The target was a beta/gamma crystallin 'Greek key' domain-containing protein from Physalacriaceae.

Target sequence: MYFSTKSVAAFILSTLAFAYAAPAGVYFCVDPSFQGSCAYVTAEAGTCISFAAGDSWNKAISSILPDVSTVCTFYSAVNCTGTTFQVTKEYATLVGTGFNEQASSFACS

Starting minibinder sequence: QQVLSGKKNLPVDPEKVLEFMEQIMEIKKSSGGETAEYAQYILRNLLIQFLENKELMEELKSKGLFERFEKLVSENPELKEIYEKYKSQ

The two are predicted to dock like this:
Amino acid sequence: MYFSTKSVAAFILSTLAFAYAAPAGVYFCVDPSFQGSCAYVTAEAGTCISFAAGDSWNKAISSILPDVSTVCTFYSAVNCTGTTFQVTKEYATLVGTGFNEQASSFACS
Amino acid sequence: QQVLSGKKNLPVDPEKVLEFMEQIMEIKKSSGGETAEYAQYILRNLLIQFLENKELMEELKSKGLFERFEKLVSENPELKEIYEKYKSQ
Repeated sequence: MYFSTKSVAAFILSTLAFAYAAPAGVYFCVDPSFQGSCAYVTAEAGTCISFAAGDSWNKAISSILPDVSTVCTFYSAVNCTGTTFQVTKEYATLVGTGFNEQASSFACS
Repeated sequence: QQVLSGKKNLPVDPEKVLEFMEQIMEIKKSSGGETAEYAQYILRNLLIQFLENKELMEELKSKGLFERFEKLVSENPELKEIYEKYKSQ
């Protein structure tokens, strides 16, 4: 009967390991050089974040700074569909990349 | 999965925002010129994101992060001034 202490410890470690799945974060702004309106967003890795057609963020992003070691894919349509632009580092401007003010959704991991 | 309009509705984990702010603060302290001004602008925007989102601030407090947040803000004169004005409202 008293064998449960090791079993409880194993169970707790399993749940804690799952709880350590940290969210992924990204900072972005409407103007190049991180000017204008800006936001920092986090979500579980792989979660698609969409901007509705009337949302001020839709088709508005011009600079992007992901967390260290974080990769974000930005999409030209909602629900992480359409053409893509992968961000693995700071982009002080998206002008010249073909994706300036084109994002309607993104997901980070 | 759907994020609605408005800065206050964007999903954000308070510990991740605070960690991001701490990283930008280190850049501010270790840099000069345009890089330091750039970092300062980001810090101000992140502070405003905290202050304009009461749910985020409540979550920060419930996770025991409020003292760490106030310590970070106190290290930067402009952020401290903004925070003091907010508290006086």

All structures and outcomes were computed rather than measured, with each effect taken from a comparison of predicted interfaces.

The first mutant, K16F, replaced a lysine in the binder's first helix that lay against target Pro23 and Thr42 and formed a salt bridge with Asp67. It was predicted to perform worse than the starting design, which remained the current lead. Phe16 still contacted Pro23 and Thr42, but the salt bridge was gone, suggesting that an aromatic ring could not make up for the lost charge pair.

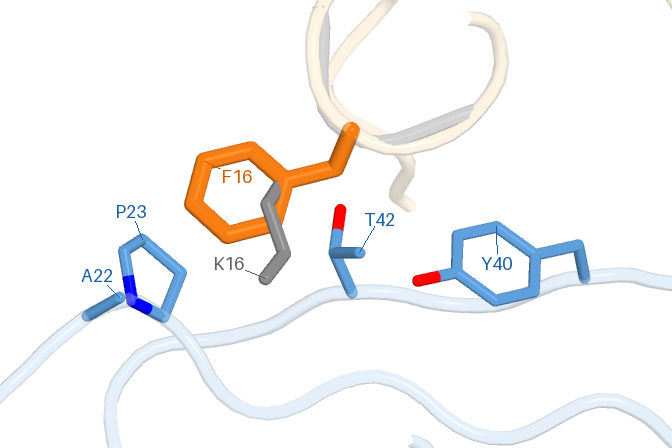
K16F near target Ala22, Pro23, Tyr40 and Thr42, with the old side chain in gray, the new one in orange and target residues in blue. Only one of the repeated predictions is pictured each time, with dashes for its possible hydrogen bonds; the description keeps to bonds found in a majority of the models.

P11Y altered a binder loop proline that rested on target Val41 and shared a backbone hydrogen bond with Thr42. The binder bearing it underperformed the current lead by a wide margin in the prediction. No reliable pose emerged, so new contacts could not be assigned. Proline restricts the backbone, and its replacement may have loosened the loop that pairs with this target strand.

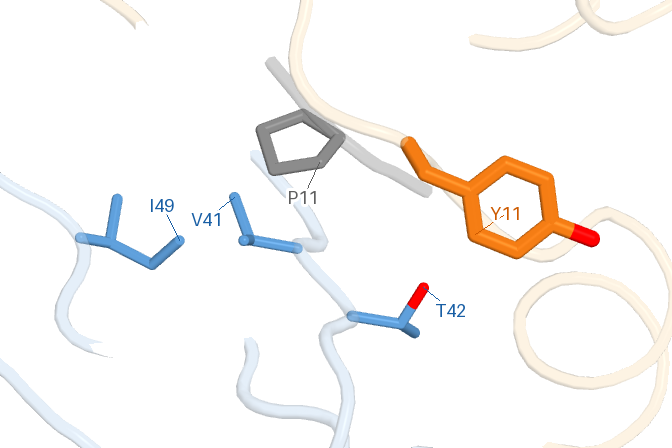
P11Y overlaid on the earlier design's pose, with target Val41, Thr42 and Ile49.

S5G removed the side chain of a binder loop serine that only grazed target Asp55. The predicted affinity stayed about the same, and the substitution was not kept. Gly5 made marginal contact with target Ser50, Ala52 and Asp55, so the serine side chain probably contributed little in this design.

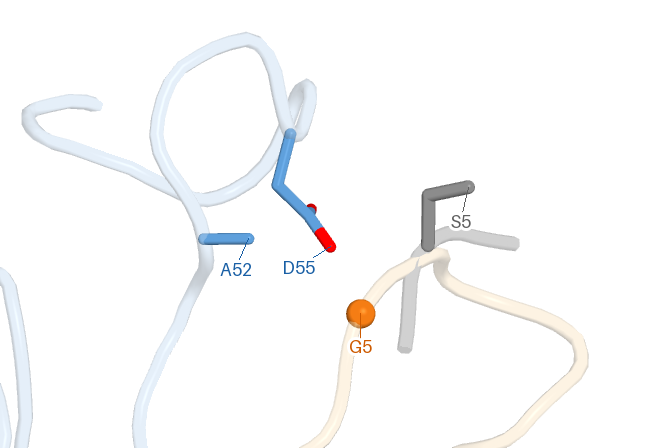
S5G beside target Ala52 and Asp55.

V12Y was examined next, at a binder loop position in faint contact with target Tyr40 and Thr42. Predicted binding was diminished by it. Tyr12 merely brushed Thr42, and binder Leu10 lost its packing against target Trp57, although binder Gln1 picked up target Cys48 and Asn79. The larger ring apparently found no useful surface and may have disturbed the loop.

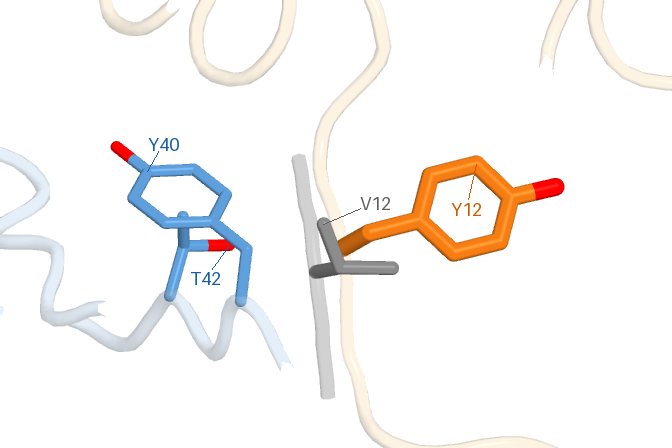
V12Y beside target Tyr40 and Thr42.

V3T/Y41N changed two separate regions of the binder. Val3, in its strand, had packed against target Ile49 and made a backbone hydrogen bond with Ser50. Tyr41, in its second helix, had lain against target Phe34 and Gln35 and hydrogen-bonded to the Gly36 backbone. Against the target, the double mutant was predicted to perform better, and it became the current lead. Thr3 only skimmed target Ser50 and Ala52, Asn41 hydrogen-bonded to the backbone of target Phe34, and binder Tyr38 lost its packing on that residue. The compact amide may have suited the target loop, but the contacts did not clearly explain the gain, and neither substitution could be credited alone.

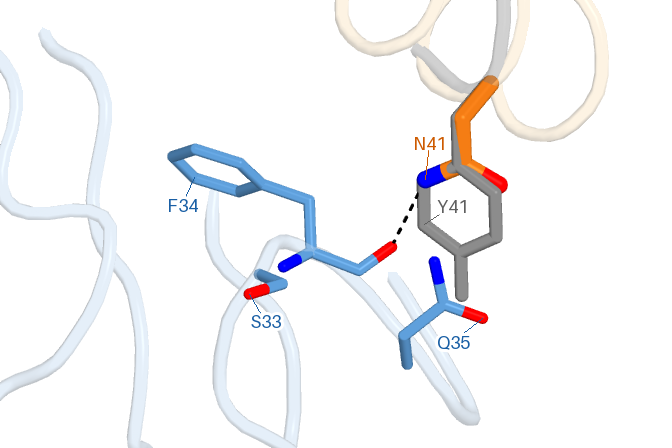
The Y41N site of V3T/Y41N, with the old binder overlaid on the new pose beside target Ser33, Phe34 and Gln35.

I42L exchanged one isomer for another in the binder's second helix, where Ile42 packed against target Tyr27. The binder bearing it was predicted to fall far short of the current lead, and it could not be placed on the target with confidence. Because size and hydrophobicity were conserved, the likely cause was shape, as leucine branches one carbon farther from the backbone.

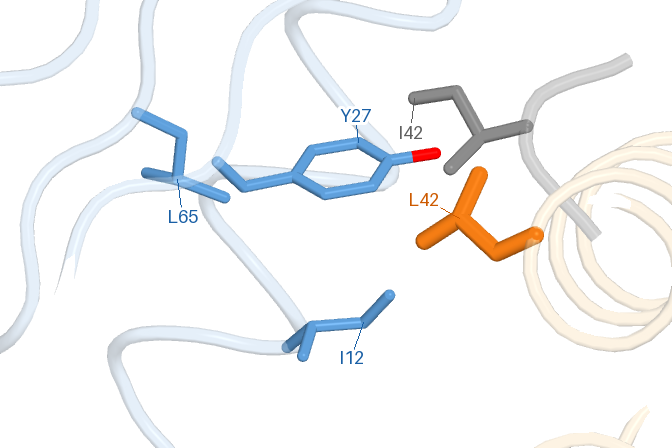
I42L with target Ile12, Tyr27 and Leu65.

L4W/L46M replaced two binder leucines. Leu4, in the strand, had contacted target Ile49 and Phe51 and paired with the Ser50 backbone, while Leu46, in the second helix, had rested on target Tyr27 and Tyr40. Under these substitutions, the computed affinity moved downward. Met46 kept the same partners, and Trp4 extended its contacts to target Phe28, Ala39, Val41 and Trp57. However, binder Pro11 lost both its packing on target Val41 and its hydrogen bond to Thr42. The bulky indole may have displaced that loop, although an effect of Met46 could not be excluded.

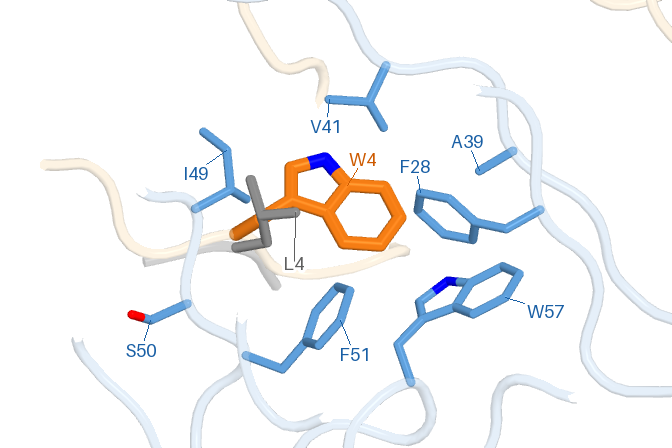
The L4W site of L4W/L46M, with target Phe28, Ala39, Val41, Ile49, Ser50, Phe51 and Trp57.

K16E reversed the charge of binder Lys16, which in the current lead contacted target Tyr40 and Thr42 and formed the salt bridge with Asp67. Predicted binding was sharply diminished. The pose shifted, and Glu16 lay against target Pro23 and Thr42 without a salt bridge. Together with K16F, this suggested that removing the positive charge was costly and that placing a negative one near Asp67 added repulsion.

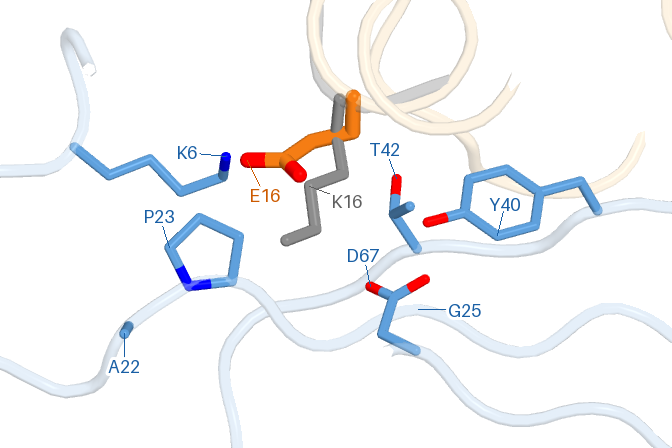
K16E with target residues including Pro23, Tyr40, Thr42 and Asp67.

I24L altered a residue of the binder's first helix that made only slight contact with target Leu65. This mutant was predicted to perform far worse than the current lead. Leu24 had no stable contact with the target, while binder Gln1 gained one with target Asn79. Such small differences did not explain the size of the loss, which may instead have arisen from packing within the binder.

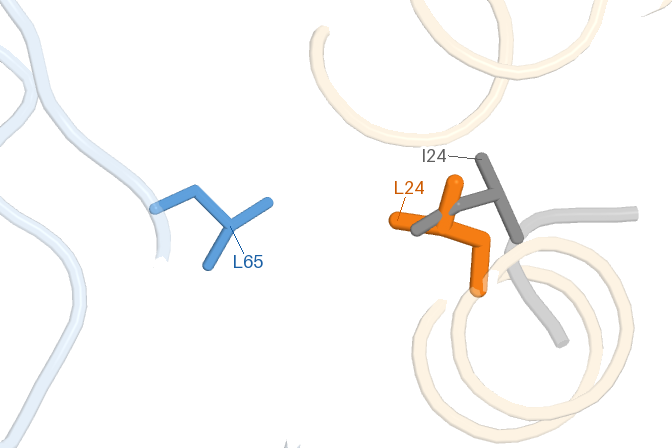
I24L near target Leu65.

Y38M replaced a tyrosine in the binder's second helix that, in the current lead, only grazed target Ser33 and Glu90. The binder bearing it outperformed that lead in the prediction and took its place. Met38 packed against target Phe34, as did binder Ile42, and binder Lys16 regained contact with target Pro23. A flexible, nonpolar side chain probably fitted against the Phe34 ring more readily than the rigid tyrosine had.

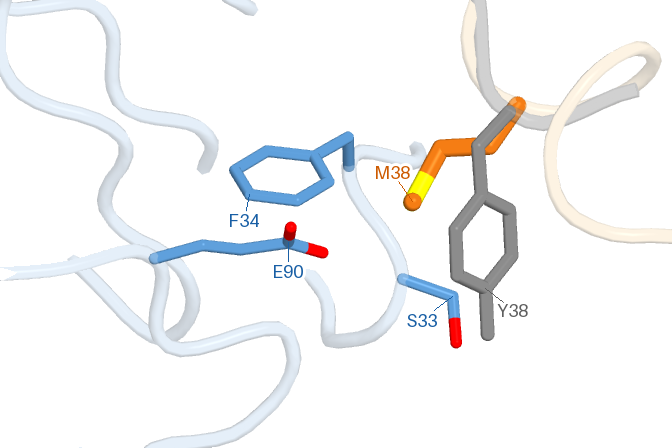
Y38M with target Ser33, Phe34 and Glu90.

P11S placed a small polar residue at the binder loop position where proline packed on target Val41 and hydrogen-bonded through its backbone to Thr42. The predicted affinity dropped steeply. Ser11 preserved the hydrogen bond but lost the Val41 contact. Since both a large and a small replacement had fared badly, the position appeared to depend on proline's compact nonpolar ring, its backbone rigidity, or both.

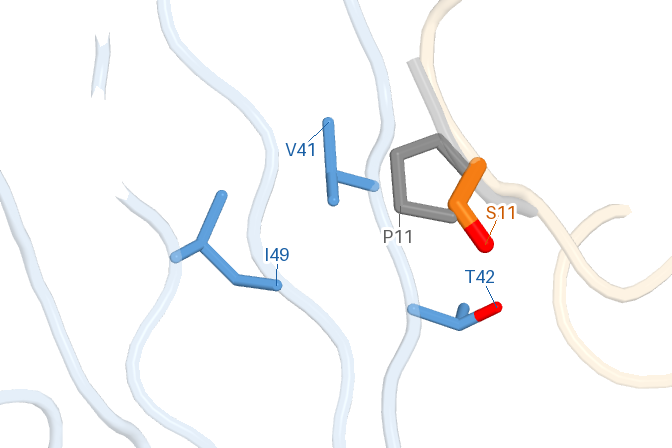
P11S with target Val41, Thr42 and Ile49.

Q23R was examined in the binder's first helix, where Gln23 scarcely reached target Val68. Predicted binding was enhanced, and this mutant became the current lead. Arg23 packed against target Asp67 and Val68, although binder Asn45 lost a contact with target Cys38. The longer side chain probably bridged the gap to this loop, and its positive charge may have suited the acidic Asp67, though no salt bridge was seen.

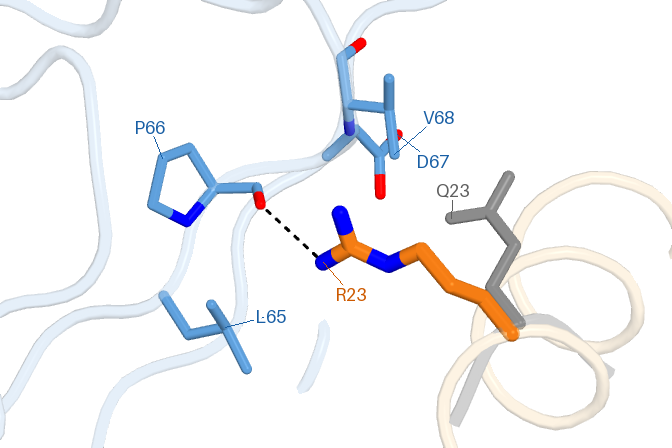
Q23R with target Leu65, Pro66, Asp67 and Val68.

L4I changed the binder's strand at Leu4, which by then packed only against target Phe51. Against the target, the mutant was predicted to perform better than the current lead, and the substitution was carried forward. Ile4 contacted target Ile49 and Phe51 and formed backbone hydrogen bonds with Ser50 and Ala52. Binder Thr3 gained packing on target Ala52, while the Gly6 backbone and Lys7 of the binder engaged target Trp57 in place of binder Leu10. Beta-branched residues favor extended conformations, so isoleucine may have improved strand pairing without the bulk of the tryptophan tried earlier.

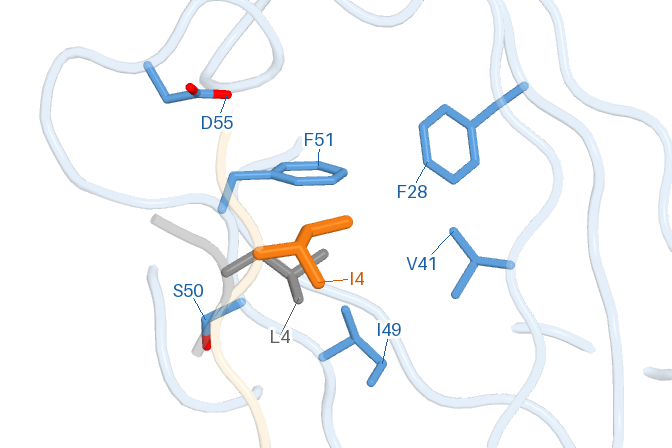
L4I with target Phe28, Val41, Ile49, Ser50, Phe51 and Asp55.

P14A replaced a proline in the binder's first helix that had no persistent contact with the target. The binder bearing it was predicted to perform like the current lead, which was retained. Ala14 also stayed clear of the target, so this proline, unlike binder Pro11, seemed to matter little to the interface.

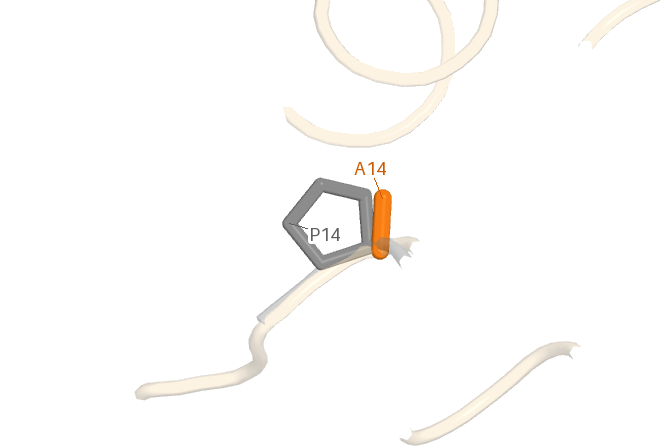
P14A, with no target residue close enough to be drawn.

S30T added a methyl group farther along the same binder helix, where Ser30 made no lasting target contact. The computed affinity was essentially unchanged, and the substitution was not adopted. Thr30 likewise remained off the interface, which probably accounted for the neutral result.

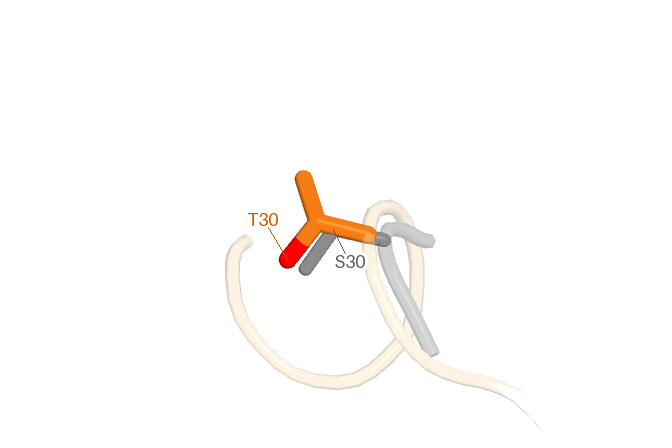
S30T, with no target residue near enough to appear.

I42V shortened binder Ile42, which in the current lead packed against target Tyr27 and Phe34. Predicted binding was largely unaffected, and isoleucine was retained. Val42 kept the Tyr27 contact but no longer reached Phe34. Set against I42L, which was tested in an earlier lead, this suggested that branching at the beta carbon mattered more here than side-chain length.

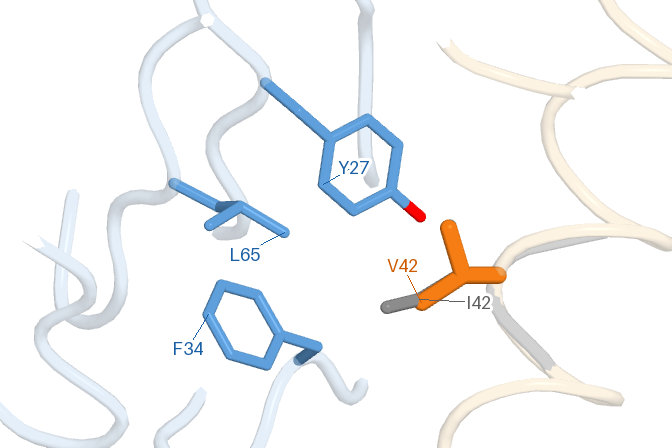
I42V with target Tyr27, Phe34 and Leu65.

The best design overall carried V3T/L4I/Q23R/Y38M/Y41N. It was predicted to bind far better than the starting design, and its interface was modelled with confidence.

Final minibinder sequence: QQTISGKKNLPVDPEKVLEFMERIMEIKKSSGGETAEMAQNILRNLLIQFLENKELMEELKSKGLFERFEKLVSENPELKEIYEKYKSQ

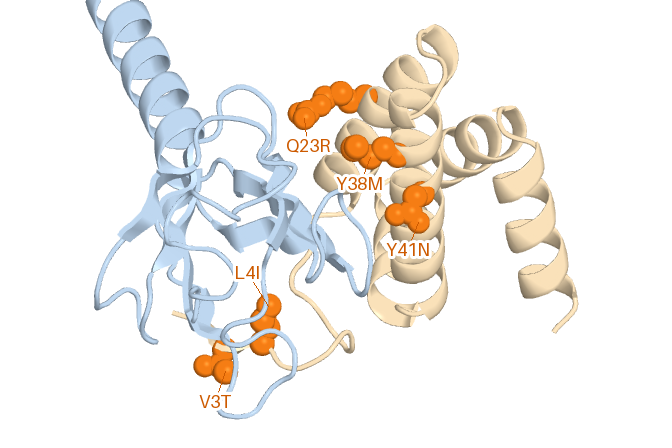
The final complex, with the target in pale blue, the binder in pale orange and side chains that differ from the start as orange spheres.

Taken together, the predictions favored a binder that paired a short strand with the target backbone from Cys48 to Ala52, with isoleucine at binder position 4 against target Ile49 and Phe51. In the following loop, they favored proline at position 11, resting on target Val41 and bonded through its backbone to Thr42. Near target Asp67 they favored positive side chains, with binder Lys16 forming the salt bridge and Arg23 reaching target Val68 and the Pro66 backbone.

On the target's aromatic surface, the preferred binder residues were flexible, nonpolar methionine at position 38 against Phe34 and beta-branched isoleucine or valine at position 42 against Tyr27. Binder Phe20 and Leu46 also covered target Tyr27 and Tyr40, with Asn45 and Gln49 supplying hydrogen bonds, but none of these was varied alone. Binder Thr3 and Asn41 were supported only as a pair, and positions 5, 14 and 30 tolerated the small changes tried.

The predictions disfavored replacing binder Pro11, losing or reversing the charge at position 16, and exchanging isoleucine for leucine at position 24 or 42. They also argued against added aromatic bulk at position 12 and, less certainly, at position 4, where broader side-chain contact coincided with the loss of a backbone hydrogen bond to target Thr42.